A phenylalanine on a strand of the target, a WapI family immunity protein from Coprobacillaceae, offers its ring to the 81-residue minibinder examined here. None of these binders has been made or assayed, so every structure and every effect on binding is a prediction.

Target sequence: MWLNLCPQGVFFSIKIEDYLPVKNGKMYSNVNWTKVSCKIKCGDFINYSANREEIFFSVEVDEFKSYLKNYLKFELDEDIRGYSFTEPYLDIDFWTFSKELWMNINIRIINKDNELTRHYFKVSLSNEDVNYLYLYLCLITNEISENDHRIREMINKKIITEKTVLD

Starting binder: MEYRGFLLRVSAVETVGDHRIISVEIRTLEGAPVSTFELIESNGELFVEPVDEELFSKSQVFSVKLPAKIKAWLLEEIKKF

Co-folded model of the target and the binder:
């Protein structure tokens, strides 16, 4: 199932598959990749897509879910300002600033001089969008089921879909 | 320049050898910056740096599709740098 958001007019659609739960964060569990499909669209003229790429470790999905839960509860430590995934070529960072959550997405393509390009998106997420993202992570990590009334509401609103709305 | 519900602006131009790297900033109509992308200019042609298929998965695609009007505007704007 795809999550579909449109923060500040930038369409963001993601599907996370093959989540394999980890026990106690042991090192061997850190190699359990999810398969991530992603589509990003700005003004129909800027497009990015990825299909079943190894972008997030399963442990990173767990860590990010916990970060969002604490953000939504206003329980982030004052020294904790964000969460960053480790993938260097689709580099996704979340950053809190003044009660807002910002999503930075860097698309780093190696140019002809063997240097990384700097295509990026930087958008604020409403607390509603953050809550939808959090609930989606609860769904894909099997913390809640598709029958949960909040997930059913998101499906009815096309926030969660079988196919990305960006096709 | 207003295009498809966003505001486009050339924010930087860097000359590298025989080509230029053009940074284009995207803002909402309210003025909030939401994106930047890079184009290569060489001999009056504008393009996105091609993906090196030996170093990137073939499932990843990044594209910028600009009509001739916007490309012409960009070529005039970079003369100001």

At the start, the target's Phe45 is flanked by binder residues Tyr3, Arg4, Ile26 and Leu66. One binder strand pairs backbone to backbone with the target around Tyr120, and another runs along target residues 45 to 49. Each round alters the running best, initially this starting binder.

With R4M/F37Y, predicted binding comes out far weaker than for the start. The binder's loop residue Arg4 forms a salt bridge with target Asp44 and leans on Phe45, whereas methionine only rests against Asp44. On a binder strand, Tyr37 meets target Ile46 just as phenylalanine did. Reduced cover for Phe45 or a poorly placed hydroxyl could be responsible.

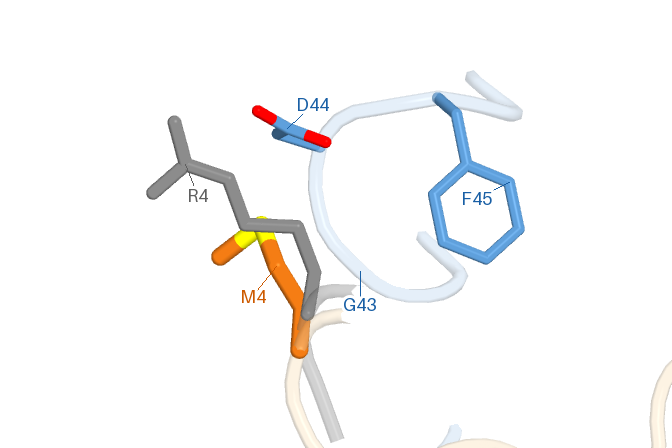
R4M beside target Gly43, Asp44 and Phe45, with the old side chain in gray, the new one in orange and target residues in blue. In every panel, a dashed line is a polar contact in that particular model; the text follows the consensus of the predictions, so the two can differ.

Here's my read on the model of L66S: probably a loss in affinity. Leu66, in a binder loop, lies against target Phe45, while the small, polar serine makes no lasting contact. The binder's Leu8 reaches the ring but Arg4 leaves it, and the result suggests that nonpolar bulk is useful at 66.

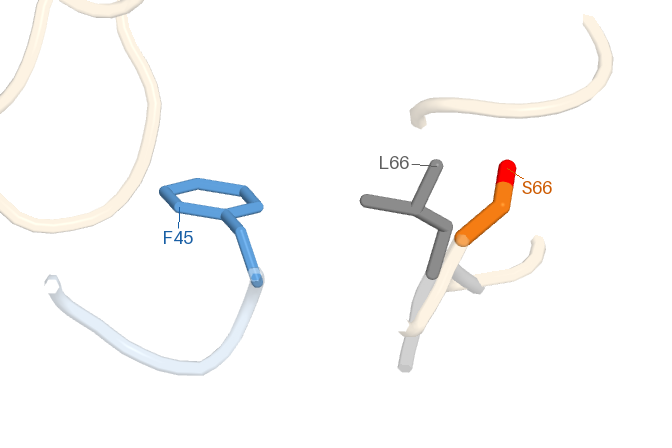
L66S with target Phe45.

The next change is F56N, and the predicted outcome is an improvement. In its binder loop, Phe56 touches target Tyr89, Ile109 and Ile110. Asparagine gives up Tyr89 but stays against both isoleucines and hydrogen bonds to the Ile110 backbone. Binder Pro50 also gains a backbone bond to target Lys112. An amide plausibly suits this spot because a target loop can offer free backbone groups even among greasy side chains. F56N is carried forward.

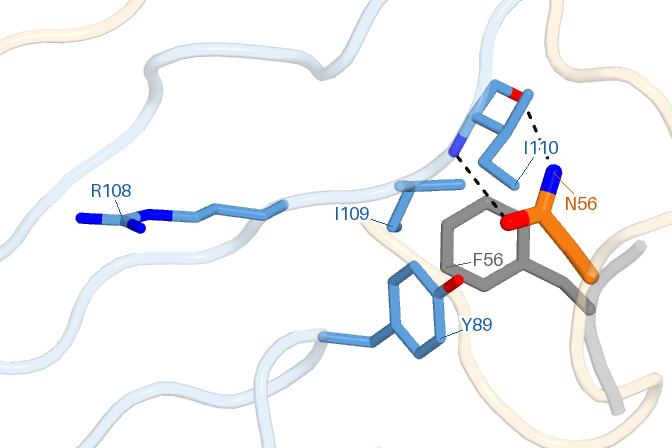
F56N with target Tyr89, Ile109 and Ile110.

With D52E, modelled binding is weaker than for the running best. Binder Asp52 sits against target Ile110 and shares a backbone hydrogen bond with it. Glutamate loses both contacts, and the neighboring bonds from binder Pro50 and Asn56 vanish too. The charge is the same, so the extra methylene seems to unsettle the loop.

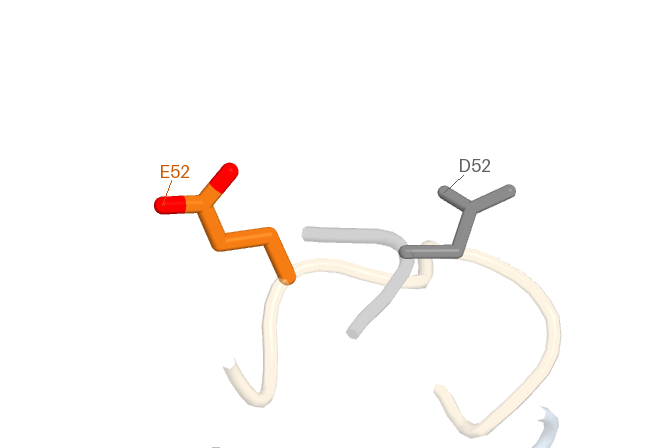
D52E, with the old binder laid onto the new pose and no target residue near enough to draw.

My read on V61N is a probable drop in predicted affinity. On the binder strand, asparagine preserves valine's backbone pairing with target Ser49 and adds hydrogen bonds to Tyr48 and Glu53. Farther off, binder Pro50 and Asp52 lose contacts with the target loop. The local contacts look better, so they do not explain the decline.

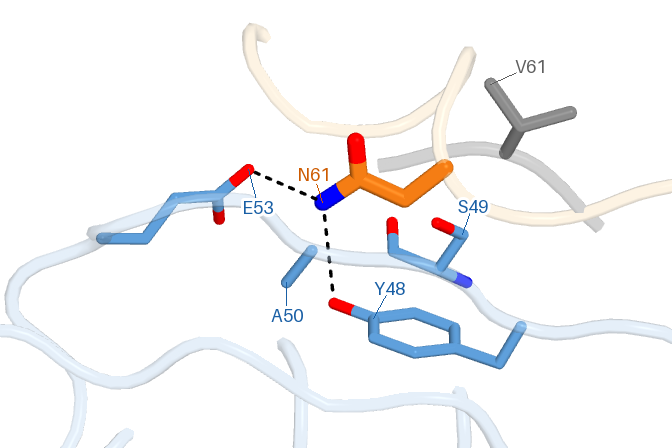
V61N with target Tyr48, Ser49 and Glu53.

The binder next receives F6Y/T28V/S57D, and computed binding declines. On a strand, Tyr6 keeps phenylalanine's contacts with target Gly9, Cys42 and Gly43 and adds a hydrogen bond to the Gly9 backbone. Loop position 28 only grazes target Gln8 either way. Binder Ser57 donates a hydrogen bond to target Glu53, which aspartate fails to replace. Like charges may be repelling there, though this round cannot separate the changes.

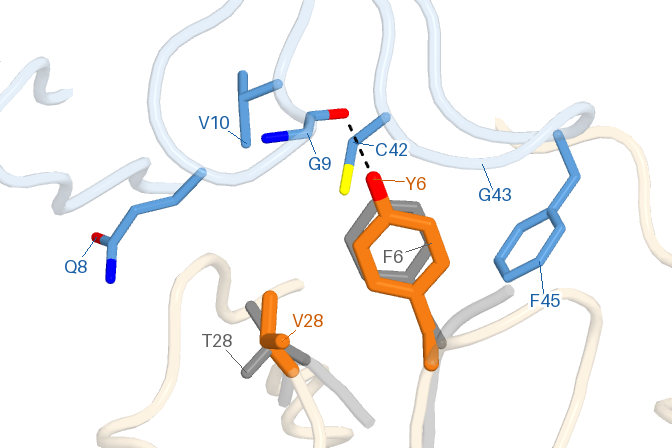
F6Y and T28V with target Gln8, Gly9, Cys42 and Gly43.

With F6Y/E14N/V34M, predicted binding falls far below the running best. This time the binder's Tyr6 touches only target Gly43, and neutral Asn14 forfeits Glu14's salt bridge to target Arg118. Met34 maintains the strand pairing with target Lys122 but loses valine's contacts with Val10 and Val123. A compact, branched side chain may fit there better, but all of these positions give something up.

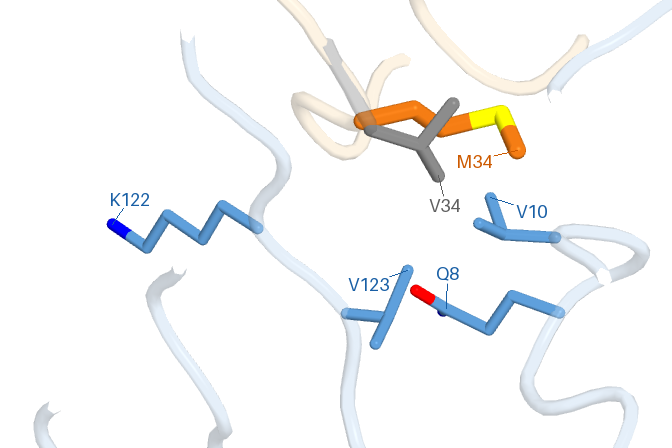
V34M with target Gln8, Val10, Lys122 and Val123.

Here's my read on I26V/T36G: probably a gain in computed affinity. Both changes shrink binder strand residues. Ile26 presses against target Phe45 and Ile46, whereas valine merely brushes Cys42 and Ile46. Gly36 sheds threonine's side-chain contacts with target Tyr120 but retains the backbone pairing. Meanwhile binder Leu8 reaches Phe45, and Ser35 and Glu38 add hydrogen bonds to target Tyr120 and Arg118. Less bulk may let the strands settle together, and both changes are kept.

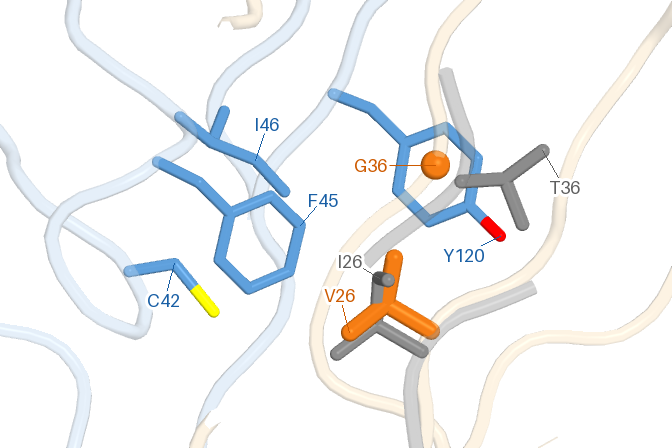
T36G and I26V with target Cys42, Phe45, Ile46 and Tyr120.

The following change is S35M, and the expected outcome for binding is a decline. Binder Ser35 hydrogen bonds to target Tyr120 through both its hydroxyl and its backbone. Methionine loses those bonds while spreading across target Cys42, Ile46 and Phe121. The added hydrophobic contact apparently does not repay the lost polar fit along the strand.

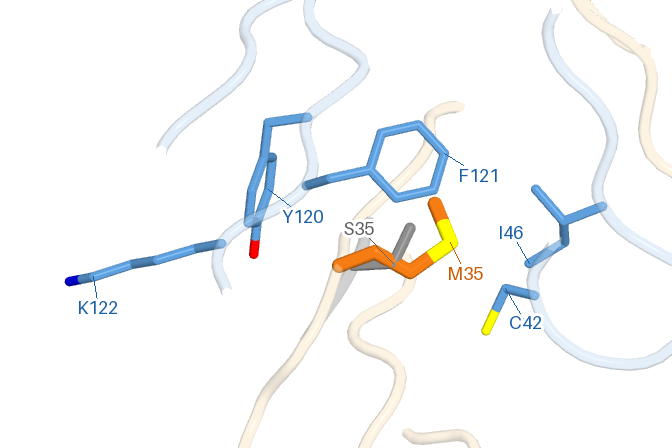
S35M with target Cys42, Ile46, Tyr120 and Phe121.

With R4Q, predicted binding is about equal to the running best. Glutamine trades the binder's salt bridge with target Asp44 for a hydrogen bond to that residue's backbone, and it still lies against Phe45. Positive charge therefore looks dispensable here, at least when a long polar side chain keeps these contacts. Arg4 stays.

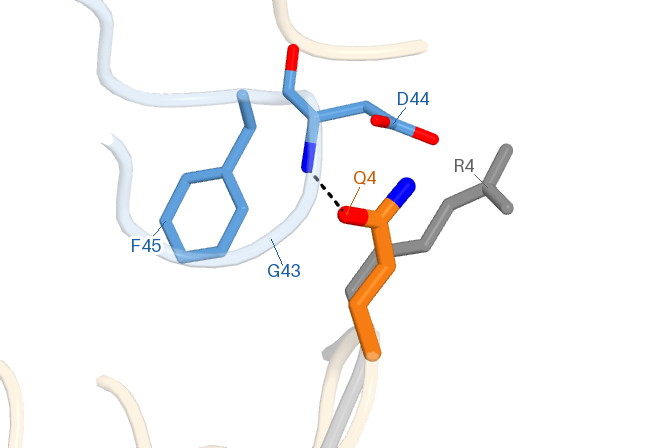
R4Q with target Gly43, Asp44 and Phe45.

For R4V/T28V/F62L, my read of the prediction is a large loss in affinity. Binder Val4 is too short for target Asp44 and scarcely reaches Phe45, and Val28 remains marginal. On its binder strand, Phe62 occupies a pocket formed by target Ile46, Tyr48, Ile107, His119 and Phe121, of which leucine reaches only Tyr48 and His119. An underfilled pocket is a likely contributor, alongside the losses at position 4.

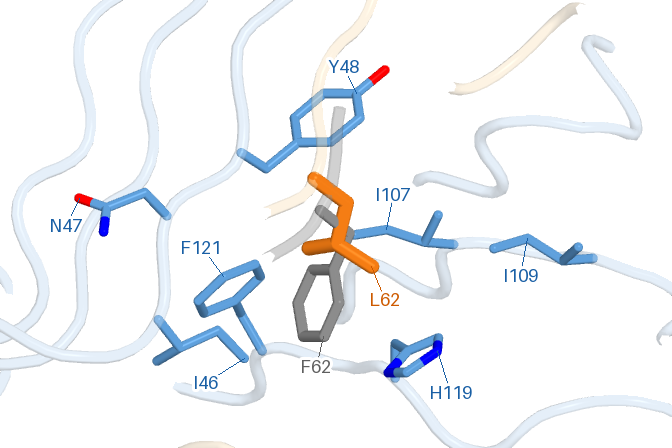
F62L with target Ile46, Tyr48, Ile107, His119 and Phe121.

The binder then takes S59T/V61N/S63T, and modelled binding improves. In the loop, Thr59 keeps serine's backbone bond to target Glu53, nestles against that residue and adds side-chain hydrogen bonds to it and to the Asn51 backbone. Asn61 and Thr63 simply continue the strand pairing with target Ser49 and Asn47. Binder Gln60 gains contacts with target Tyr89 and Ile109.

Since V61N alone did worse, the gain probably comes from the threonines or from the combination. Threonine's branched side chain favors an extended backbone and may steady this segment. The whole set is carried forward.

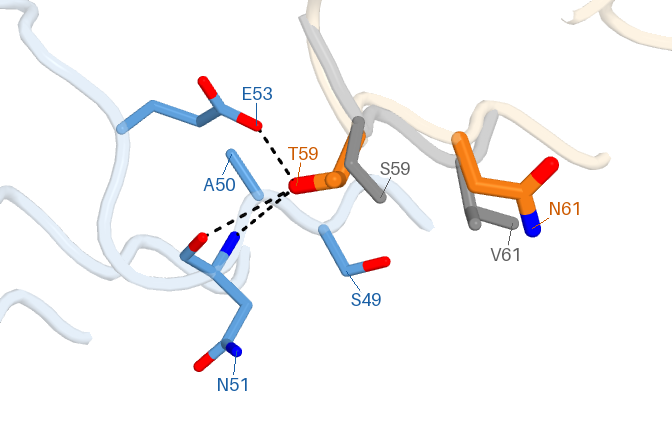
S59T and V61N with target Ser49, Asn51 and Glu53.

With F6W/V51L, computed binding is weaker than for the running best. Tryptophan extends the reach of binder position 6 from target Cys42 and Gly43 to Gly9 and Phe45, but binder Arg4 loses its place on Phe45. In the binder loop, leucine loses Val51's contact with target Ile109. Either larger side chain could be crowding its surroundings.

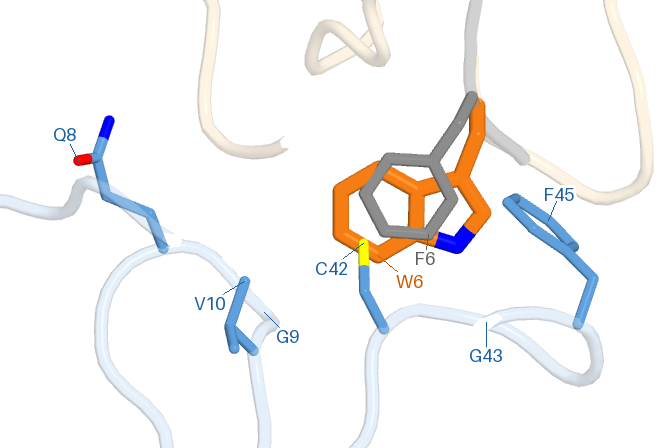
F6W with target Gly9, Cys42, Gly43 and Phe45.

My read on G36F/L55A is a steep fall in predicted affinity. Binder Phe36 keeps the backbone pairing with target Tyr120 and lays its ring against that residue and Arg118, while binder Glu14 loses its salt bridge to Arg118. Ala55 cannot reach target Ile110 as the loop's leucine does. Bulk added at the strand and bulk removed from the loop may both be costly.

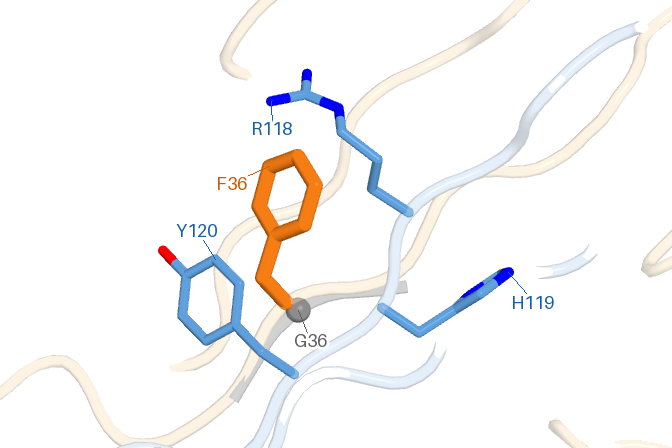
G36F with target Arg118, His119 and Tyr120.

The next change is H19W, and predicted binding declines sharply. From a binder strand, His19 rests on target Lys112 and hydrogen bonds to Asp113. Tryptophan only skims Asp113, and binder Glu49 also loses its packing against Lys112. This charged target loop appears to prefer the smaller, more polar ring.

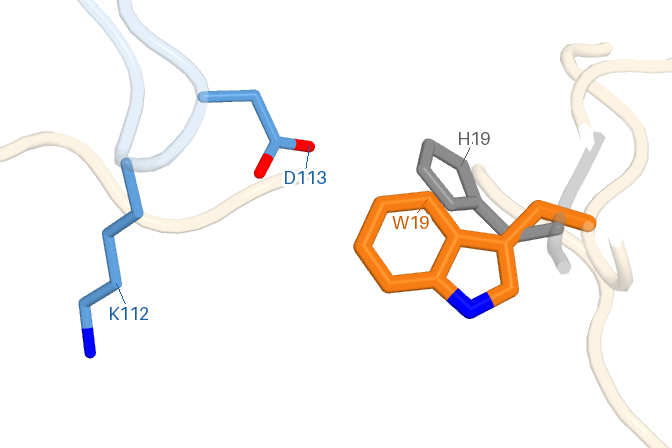
H19W with target Lys112 and Asp113.

With F6L/L55F, expected binding comes out below the running best. Binder Leu6 holds on to target Cys42 and exchanges Gly43 for Phase-neighboring Phe45. Phe55 keeps leucine's contact with target Ile110 and adds Tyr89, but the adjacent binder Asn56 loses its hydrogen bond to the Ile110 backbone. That loss may matter, although neither change is isolated.

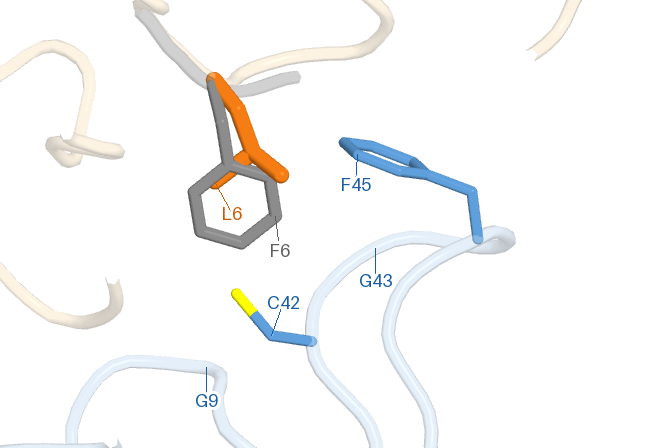
F6L with target Cys42, Gly43 and Phe45.

Here's my read on the modelled T28Y/E49S/F62Y: probably a loss in affinity. Binder Tyr28 reaches target Gln8 and Gly9, and Tyr62 keeps the pocket contacts while hydrogen bonding to target His119. In the binder loop, however, Ser49 gives up glutamate's hold on target Asn111 and Lys112, including a hydrogen bond to the Lys112 backbone. The shorter side chain may be at fault, as may the cost of burying a hydroxyl at 62.

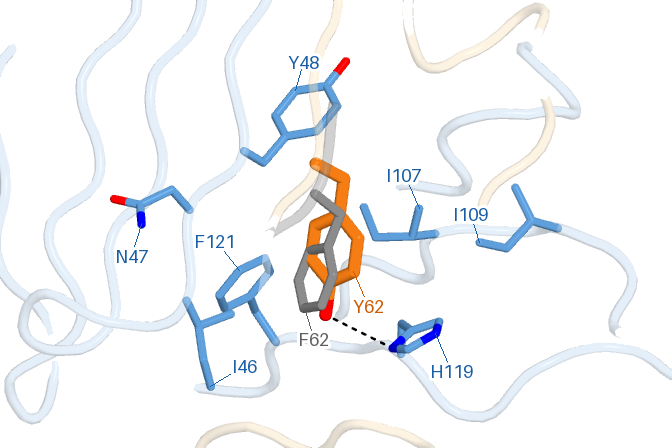
F62Y with target Ile46, Tyr48, Ile107, His119 and Phe121.

The binder is changed by Q60Y/F62W/K65F, and computed binding suffers a large decline. Binder Gln60 hydrogen bonds to target Tyr48 and the Tyr89 backbone and touches Ile109, whereas tyrosine makes no persistent contact. Binder Thr59 also loses its bond to target Asn51. Trp62 keeps the pocket contacts and adds Ile109, and Phe65 retains lysine's backbone pairing with target Phe45. The broken polar network is the most visible cost, though tryptophan may also overfill the pocket.

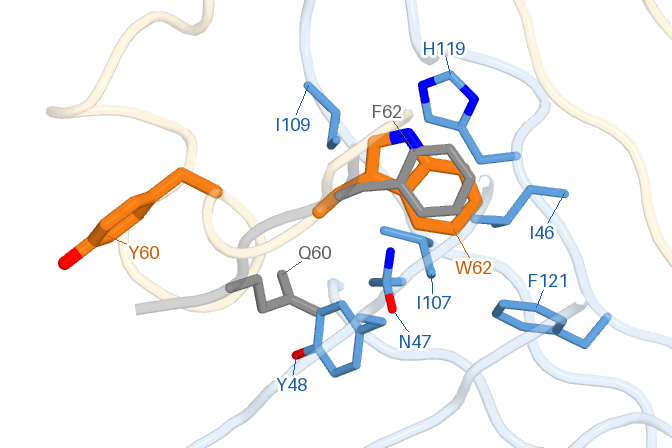
F62W and Q60Y with target Ile46, Tyr48, Ile107, Ile109 and His119.

The best design overall carries I26V/T36G/F56N/S59T/V61N/S63T. It is predicted to bind far better than the start, with a confidently modelled interface.

Final binder: MEYRGFLLRVSAVETVGDHRIISVEVRTLEGAPVSGFELIESNGELFVEPVDEELNSKTQNFTVKLPAKIKAWLLEEIKKF

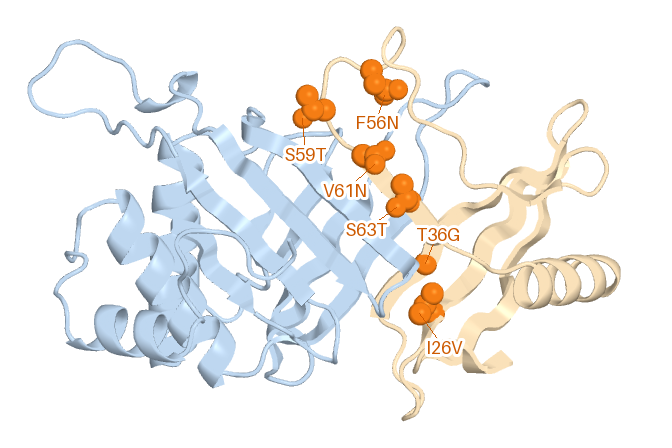
The whole final complex, with the target in pale blue, the binder in pale orange and side chains that differ from the start as orange spheres.

The predictions favor a binder that pairs with the target's strands through residues 34 to 38 and 61 to 65 while covering the hydrophobic surface between them. Around target Phe45, they favor leucine at binder position 66 and a long polar residue, arginine or glutamine, at 4. Phenylalanine remains the choice at 62, for the pocket beside target Tyr48, and at 6, although replacements at both were only tried alongside other changes. Near target residues 120 to 123, the best design keeps binder side chains compact, with Val34, Ser35 and Gly36, and it has the smaller valine at 26.

Along the target loop from Ile109 to Asp113, the models favor His19, Asp52 and Asn56 on the binder, with Glu49, Val51 and Leu55 retained beside them. Binder Thr59 and Gln60 supply hydrogen bonds around target Glu53 and Tyr48. The predictions argue against swapping these fitted polar residues for bulky hydrophobic ones, lengthening Asp52 or stripping cover from Phe45, and they hint that an acid facing Glu53 is unwelcome. A new local contact is a poor guide to predicted affinity when it costs hydrogen bonds elsewhere.